Side-chain edits to a nanobody against a Chloroflexota metal-binding protein

Target sequence: MRLGRKVSLGILGILFLIGCQGSSPSAQQGSPLAKEVVTVYRTPRCGCCGEYIRYLRDHDVAVHVIEQDDLTPLKQQWGIPESMRSCHTSRVGPYVVEGHVPLEAIARLLKERPNARGIALPGMPPGSPGMGGSRAGPLTIYLLTADGQARPWMEW

Starting nanobody: DVQLQESGGGSVQAGGSLTLSCTASGLDANEYDMGWYRQAPGKERELIATILYDGIPLYKDSVQGRFIITRDNTGDNTKSTVTLQMNRLKPEDTAVYYCNTFNVRRPENTWGQGTRVTVSS

Predicted starting complex, target first:
Amino acid sequence: MRLGRKVSLGILGILFLIGCQGSSPSAQQGSPLAKEVVTVYRTPRCGCCGEYIRYLRDHDVAVHVIEQDDLTPLKQQWGIPESMRSCHTSRVGPYVVEGHVPLEAIARLLKERPNARGIALPGMPPGSPGMGGSRAGPLTIYLLTADGQARPWMEW
Amino acid sequence: DVQLQESGGGSVQAGGSLTLSCTASGLDANEYDMGWYRQAPGKERELIATILYDGIPLYKDSVQGRFIITRDNTGDNTKSTVTLQMNRLKPEDTAVYYCNTFNVRRPENTWGQGTRVTVSS
Repeated sequence: MRLGRKVSLGILGILFLIGCQGSSPSAQQGSPLAKEVVTVYRTPRCGCCGEYIRYLRDHDVAVHVIEQDDLTPLKQQWGIPESMRSCHTSRVGPYVVEGHVPLEAIARLLKERPNARGIALPGMPPGSPGMGGSRAGPLTIYLLTADGQARPWMEW
Repeated sequence: DVQLQESGGGSVQAGGSLTLSCTASGLDANEYDMGWYRQAPGKERELIATILYDGIPLYKDSVQGRFIITRDNTGDNTKSTVTLQMNRLKPEDTAVYYCNTFNVRRPENTWGQGTRVTVSS
């Protein structure tokens, strides 16, 4: 029955508490993700794809997985520029989510609901969700415009 | 294999409206995105509107707010009908419109034969 001395409380009391609340969006009630299923398209033996799926599920996001041997036709159909591509791609509501996109960006996407194809985090940057290592600096998340272009949209 | 039946189209004056319809059969509707592309003479075929197997639409910027895509599946999901309501038509909308299905599990497009839409000034 010890308060446990909330050593985190001693630092800034509320800040780590608030940081925990705001660290990563989840499918909790009231979140834009609560009503969404993330469909992840992956190749069968992709380890980082599996880690991204685990990241989503660890945050209580409903995930549907579709395996395909080659994602290139899917990415072409969905207008994902080659420069924006990663090892996997996802759908959330009307949107494409290309690569290891953090839930903060997906939550913003679902809140703002732009007329766009979706968002992308190109490649497999260290420290992105489902990838090992640490971020060397902010990661740029791009908006995939309805006309097939990509432009910077969010720093994570 | 997937079979597509298109209907609608024709000629209208600028500011008018048209409705296109496409019924896909020979499929499991839960596995297909559906939508409309168009091709003007000498241009590449371009996406106009798509609607996912879960019923959520996406539009090209130039038609956003003017075109409405809807999708209705039979209760057994063996047929899917998409409807494109085109409002406030402009001469720039003149094209052949193609119904499209895309298999999300086995990526492959199926195309309708095309429906001409002519918008006169």

The site on this metal-binding protein, whose sequence may represent a single domain, combined helical residues (Leu74, Gln77, Trp78), strand residues (including Tyr41, His64, Gln68, Arg91 and Arg117) and loops around Pro94, Asn115 and Ala146. All structures and binding effects here came from computation, not experiment. Numbering is sequential along each chain, without an antibody scheme. Each step edited the current lead, initially the starting nanobody, and was compared with it.

The first step made F102L in CDR3, where the binder's phenylalanine packed against the target's Leu74 and Gln77. With this edit present, the binder's hold was predicted to loosen, and it was dropped. No reliable binding pose emerged. In this setting, the smaller leucine may have covered the helix less well than the ring.

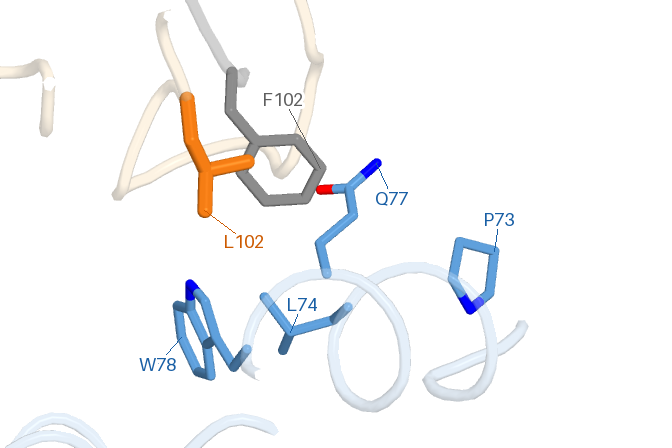
F102L, with the old side chain in gray, the new one in orange, and target residues Pro73, Leu74, Gln77 and Trp78 in blue. The close-ups each come from a single predicted structure, whose polar contacts are dashed; a bond that most other predictions lack is treated as absent in the text.

The second step combined I56Y in CDR2 with N100Y and V104Y in CDR3. Ile56 lay against the target's Gly93 and Pro94, Asn100 grazed its Gln77, and the Val104 backbone hydrogen-bonded to its Gln68. The set was expected to weaken the complex and was discarded. The variant could not be placed with confidence, perhaps because the added rings crowded the interface.

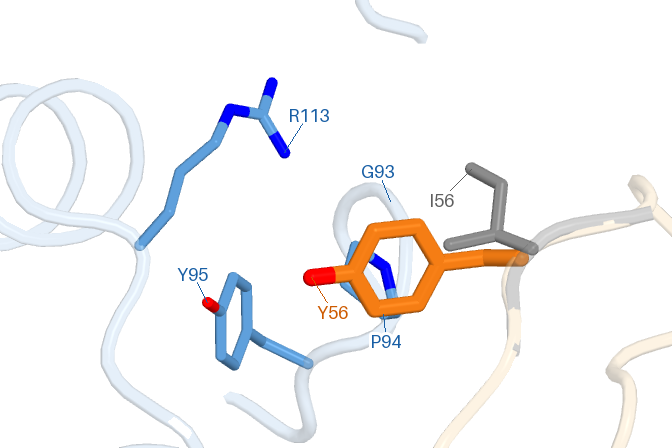
I56Y laid onto the earlier pose, beside target Gly93, Pro94 and Tyr95.

Next came Y53G in CDR2, replacing a tyrosine that only brushed the target's Thr39 and Tyr41. I read the prediction as a gain for binding, and this became the current lead. Gly53 lightly touched the target's Arg91, while the binder's Leu52 gained packing against Arg117. Shedding a bulky, little-used ring probably let the loop settle.

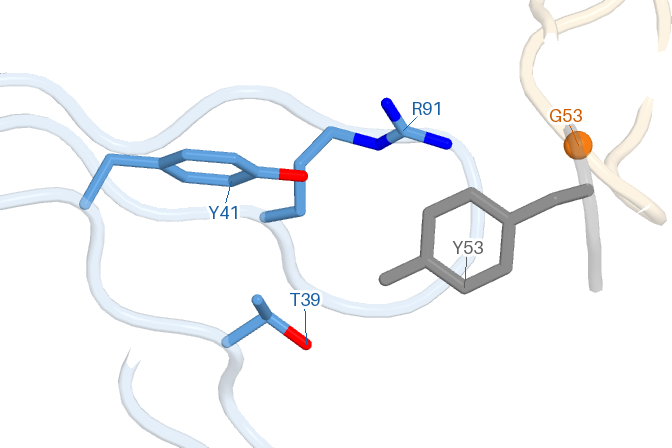
Y53G with target Thr39, Tyr41 and Arg91.

The fourth step paired L58S in CDR2 with P107R in CDR3. Leu58 rested on the target's Asn115, Ala116, Arg117 and Ala146, and Pro107 on its Gln68. With both present, the modelled hold loosened sharply, and neither was kept. No dependable pose remained. Serine may have been too short to reach its neighbors, or arginine too long to fit.

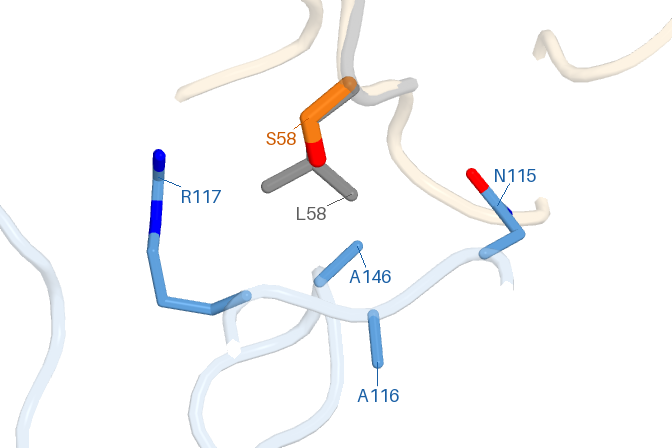
L58S laid onto the earlier pose, near target Asn115, Ala116, Arg117 and Ala146.

The fifth step, R105E, reversed a charge in CDR3, where the arginine's backbone hydrogen-bonded to the target's Gln68. The edit was expected to strengthen the complex and was carried forward. Glu105 hydrogen-bonded to the target's His64, although the binder lost the bond from Asp33 to Trp78 and the packing of Leu52 on Arg117. The new bond may have helped, as may simply removing a long, positive side chain.

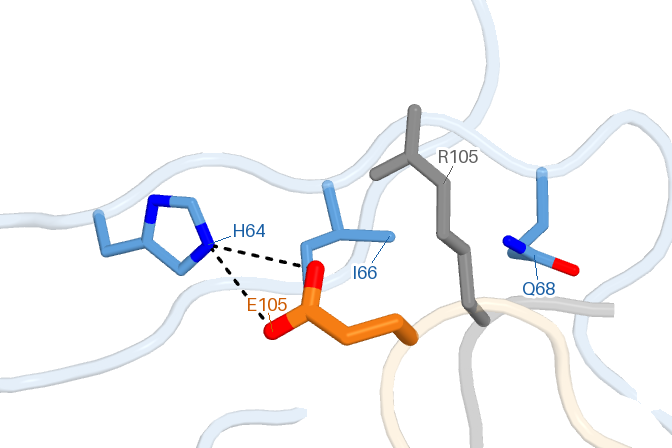
R105E with target His64, Ile66 and Gln68.

The sixth step made L58N, F102L and P107V. On the target, Leu58 covered Asn115, Ala116 and Arg117, Phe102 covered Leu74, Gln77 and Trp78, and Pro107 met Gln68 and Leu74. The trio amounted to a predicted gain for binding, and all three entered the current lead.

Asn58 hydrogen-bonded to the target's Arg117 and packed against it and Ala146. Leu102 stayed on Gln77 and Trp78, and Val107 added contact with Tyr41. The binder's Asp33 recovered its bond to Trp78, while its Gln64 lost one to Asn115. An amide oxygen is a good acceptor for arginine, and valine suits an aromatic face, but no edit could take sole credit. F102L had fared worse alone, so its effect either depended on context or was outweighed here.

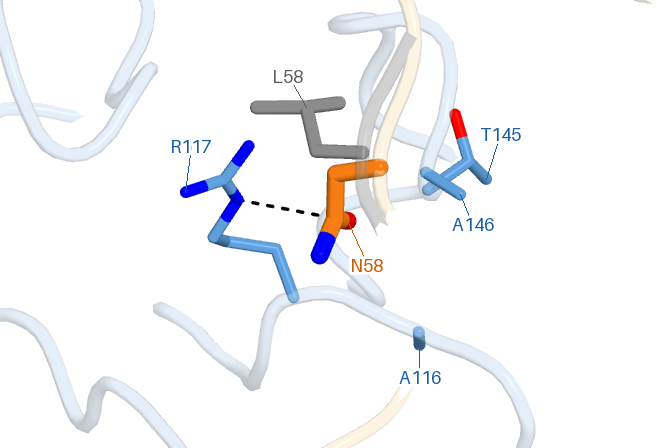
L58N with target Ala116, Arg117, Thr145 and Ala146, the old binder laid onto the new pose.

The seventh step joined D33E in CDR1 to N100D and E105V. Asp33 bonded to the target's Trp78 and formed a salt bridge with its Arg91, while Asn100 and Glu105 hydrogen-bonded to its Gln77 and His64. Under these edits the computed hold loosened greatly, and the current lead stood. No trustworthy pose was found. Glutamate's extra carbon could have misaligned the salt bridge, though all three edits disturbed polar contacts.

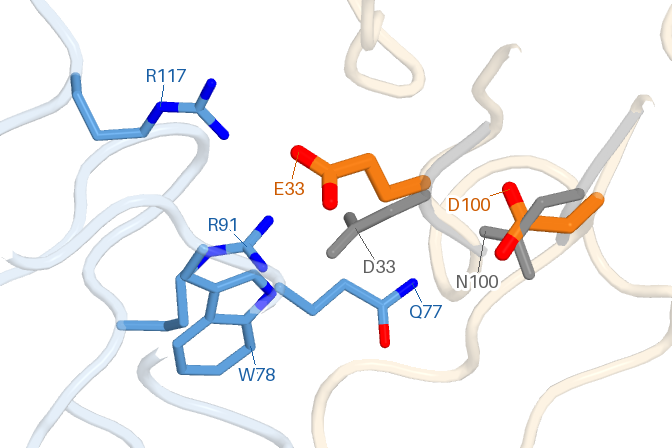
D33E and N100D laid onto the earlier pose, with target Gln77, Trp78, Arg91 and Arg117.

The eighth step made G53A and G55P in CDR2 and N109L in CDR3. The glycines skimmed the target's Arg91 and Pro94, respectively, and Asn109 hydrogen-bonded to its Gln77. The set was expected to weaken the complex greatly and was rejected. Ala53 and Pro55 made no lasting contact, and Leu109 lay against the target's Pro73. Leucine's side chain cannot hydrogen-bond, and replacing the glycines may also have strained the loop.

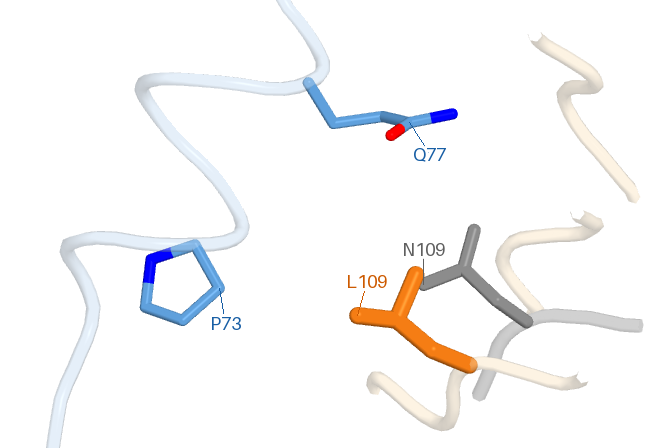
N109L with target Pro73 and Gln77.

The ninth step paired Y59F in CDR2 with N100S. Tyr59 shared a backbone-to-backbone hydrogen bond with the target's Ala146, and Asn100 bonded to its Gln77. I took the result as a large predicted loss for binding, and neither edit stayed. Phe59 only grazed Ala146 and Asp147, and Ser100 scarcely reached Gln77. Serine was probably too short, while the lost backbone bond suggested that CDR2 had shifted.

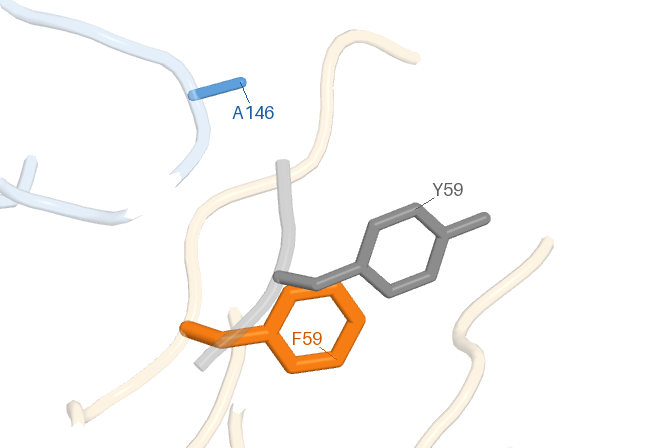
Y59F beside target Ala146.

The tenth step combined A29S in CDR1, a position without steady target contact, with E105L, at the glutamate bonded to the target's His64. With the pair present, the hold was predicted to tighten, giving a new current lead. Ser29 stayed clear of the target, Leu105 brushed its Thr39, His64 and Ile66, and the binder's Val107 left Leu74. These contacts did not readily explain the gain, but the His64 bond appeared dispensable.

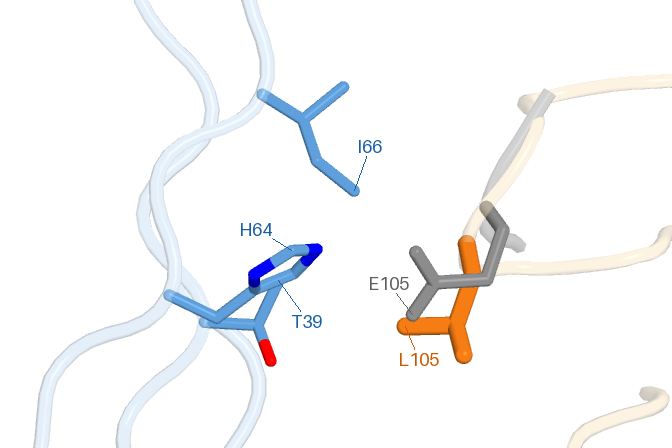
E105L with target Thr39, His64 and Ile66.

The eleventh step made E31Y in CDR1 with E108R and N109Q in CDR3. Neither glutamate touched the target consistently, while Asn109 bonded to its Gln77. A much weaker complex was expected, and the edits were set aside. The pose became uncertain. Glutamine may have overshot Gln77, though the shift toward positive charge could also have mattered.

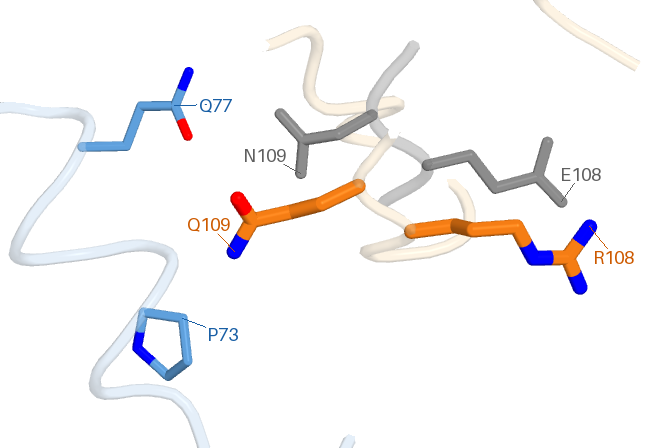
N109Q and E108R with target Pro73 and Gln77.

The twelfth step paired D33E with L102R. Asp33 engaged the target's Trp78 and Arg91, and Leu102 sat against its Gln77 and Trp78. This came out as a heavy predicted loss for binding and was not kept. No convincing pose formed. Arginine may have put a charge where nonpolar packing was needed, but D33E had now appeared in two poor variants and was also suspect.

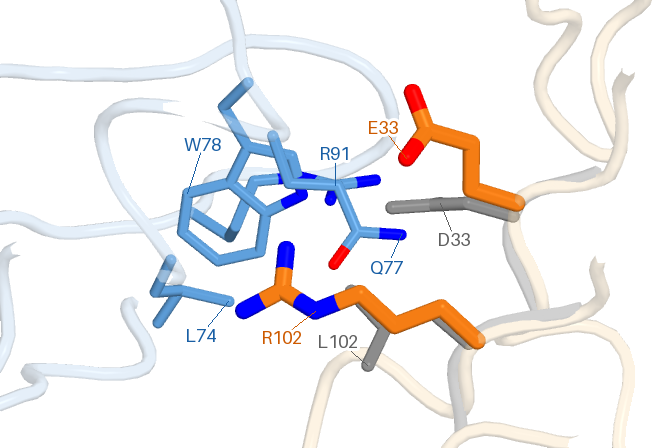
L102R and D33E laid onto the earlier pose, with target Leu74, Gln77, Trp78 and Arg91.

The thirteenth step made V104F and R106T in CDR3. Val104 packed on the target's Trp78 and bonded through its backbone to Tyr41, while Arg106 had no steady partner. With these edits the modelled hold loosened, so the current lead remained. Phe104 kept the backbone bond but leaned on Arg91 instead of Trp78, and Thr106 found no partner. The ring was perhaps too large for valine's place.

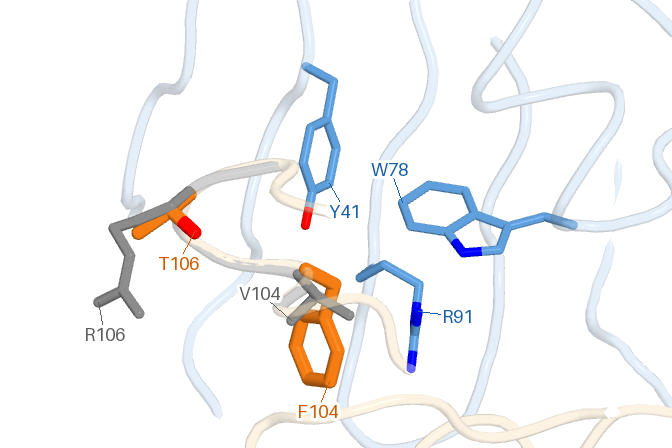
V104F and R106T with target Tyr41, Trp78 and Arg91.

The fourteenth step combined G55Y, Y59M and V104A. Gly55 skimmed the target's Pro94, Tyr59 made its backbone bond to Ala146, and Val104 met Tyr41 and Trp78. The set was expected to weaken the complex severely and was dropped. Tyr55 and Met59 had no stable contact, and the binder's framework Tyr37 lost its hydrogen bond to Gln77. Ala104 kept the Tyr41 bond but seemed too small to reach Trp78, one of several possible causes.

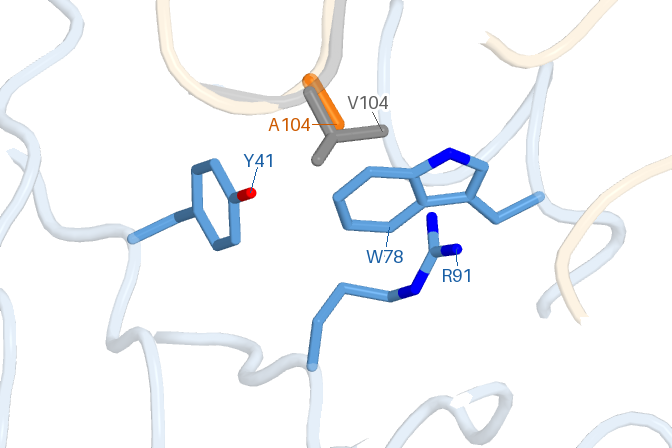
V104A with target Tyr41, Trp78 and Arg91.

The fifteenth step made N58F, L105A and N109D. Asn58 and Asn109 hydrogen-bonded to the target's Arg117 and Gln77, and Leu105 brushed its Thr39, His64 and Ile66. I counted this a large predicted loss for binding, and nothing was retained. The variant had no reliable pose. Phenylalanine lacks asparagine's acceptor and aspartate lacks its donor, so either bond may have suffered.

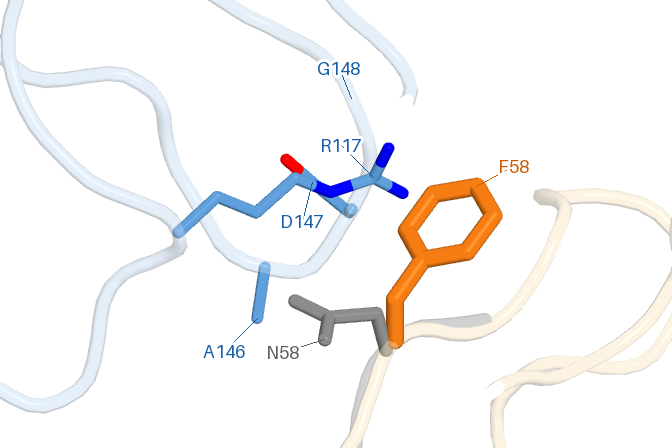
N58F laid onto the earlier pose, near target Arg117, Ala146 and Asp147.

The sixteenth step paired L52F and D54L in CDR2. Leu52 packed on the target's Trp78, and Asp54 grazed its Pro94. With both present, the predicted hold stayed about the same, and the current lead was kept. Phe52 reached Trp78 and Arg117, Leu54 lay on Pro94 and Tyr95, and the binder's Leu47 and Thr50 engaged Gln77. However, its Asn58 and Asn100 lost their hydrogen bonds and Leu102 left Trp78, so gains and losses apparently cancelled.

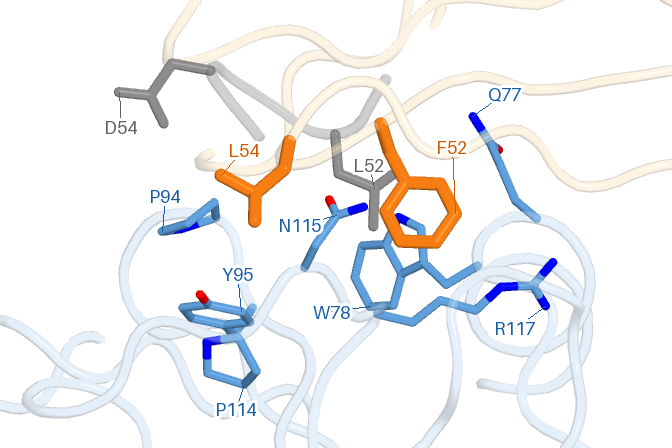
L52F and D54L with target Gln77, Trp78, Pro94, Tyr95 and Arg117.

The seventeenth step combined P57S and N58D in CDR2 with L105F. Pro57 skimmed the target's Ala146, Asn58 bonded to and packed on its Arg117, and Leu105 brushed its Thr39, His64 and Ile66. The complex was expected to be far weaker, and the edits were discarded. No confident placement emerged. Aspartate might have paired with Arg117 yet been repelled by the target's nearby Asp147, and the other edits could equally have been responsible.

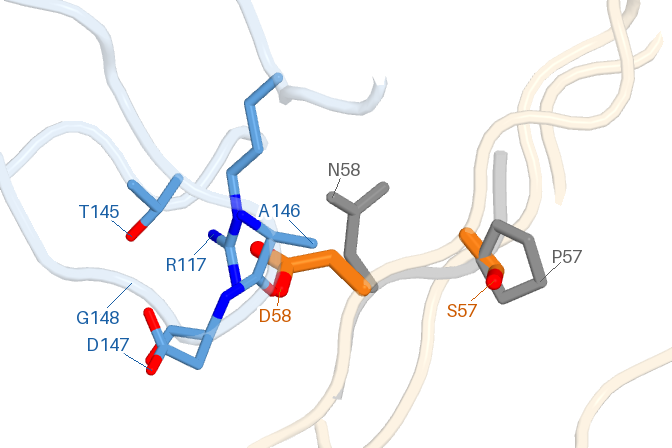
N58D and P57S laid onto the earlier pose, with target Arg117, Thr145, Ala146 and Asp147.

The best design overall came from the tenth step and carried A29S, Y53G, L58N, F102L, E105L (originally arginine) and P107V. It was predicted to bind far better than the start, with a confidently modelled interface.

Final nanobody: DVQLQESGGGSVQAGGSLTLSCTASGLDSNEYDMGWYRQAPGKERELIATILGDGIPNYKDSVQGRFIITRDNTGDNTKSTVTLQMNRLKPEDTAVYYCNTLNVLRVENTWGQGTRVTVSS

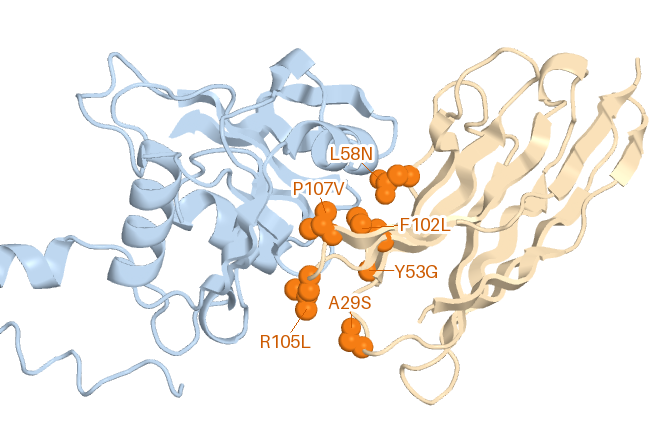
The final complex, with the target in pale blue, the binder in pale orange, and side chains that differ from the start as orange spheres.

The predictions favored a binder centered on the target's Gln77 and Trp78. Gln77 was served by neutral hydrogen-bonding side chains at binder positions Tyr37, Asn100 and Asn109. Trp78 took aliphatic packing from Leu52, Leu102 and Val104, plus a hydrogen bond from the short, acidic Asp33, which also paired with the target's Arg91. On one flank, the binder's Asn58 met Arg117, Ile56 covered Asn115 and Ala116, and the Tyr59 backbone bonded to Ala146. On the other, the Val104 backbone and the Val107 side chain engaged Tyr41. Glycine was preferred to tyrosine at binder position 53, and glutamate or leucine to arginine at 105.

The predictions argued against lengthening Asp33, replacing the asparagines at 58, 100 or 109, resizing Val104, putting arginine at 102 or 107, or changing Gly55 or Tyr59. These warnings came from combined edits, so each remained tentative. Extra nonpolar packing in CDR2 brought no predicted benefit when existing hydrogen bonds were lost with it. The binder's Asp61 still sat near the like-charged Asp147 of the target, and no step tested relieving that clash.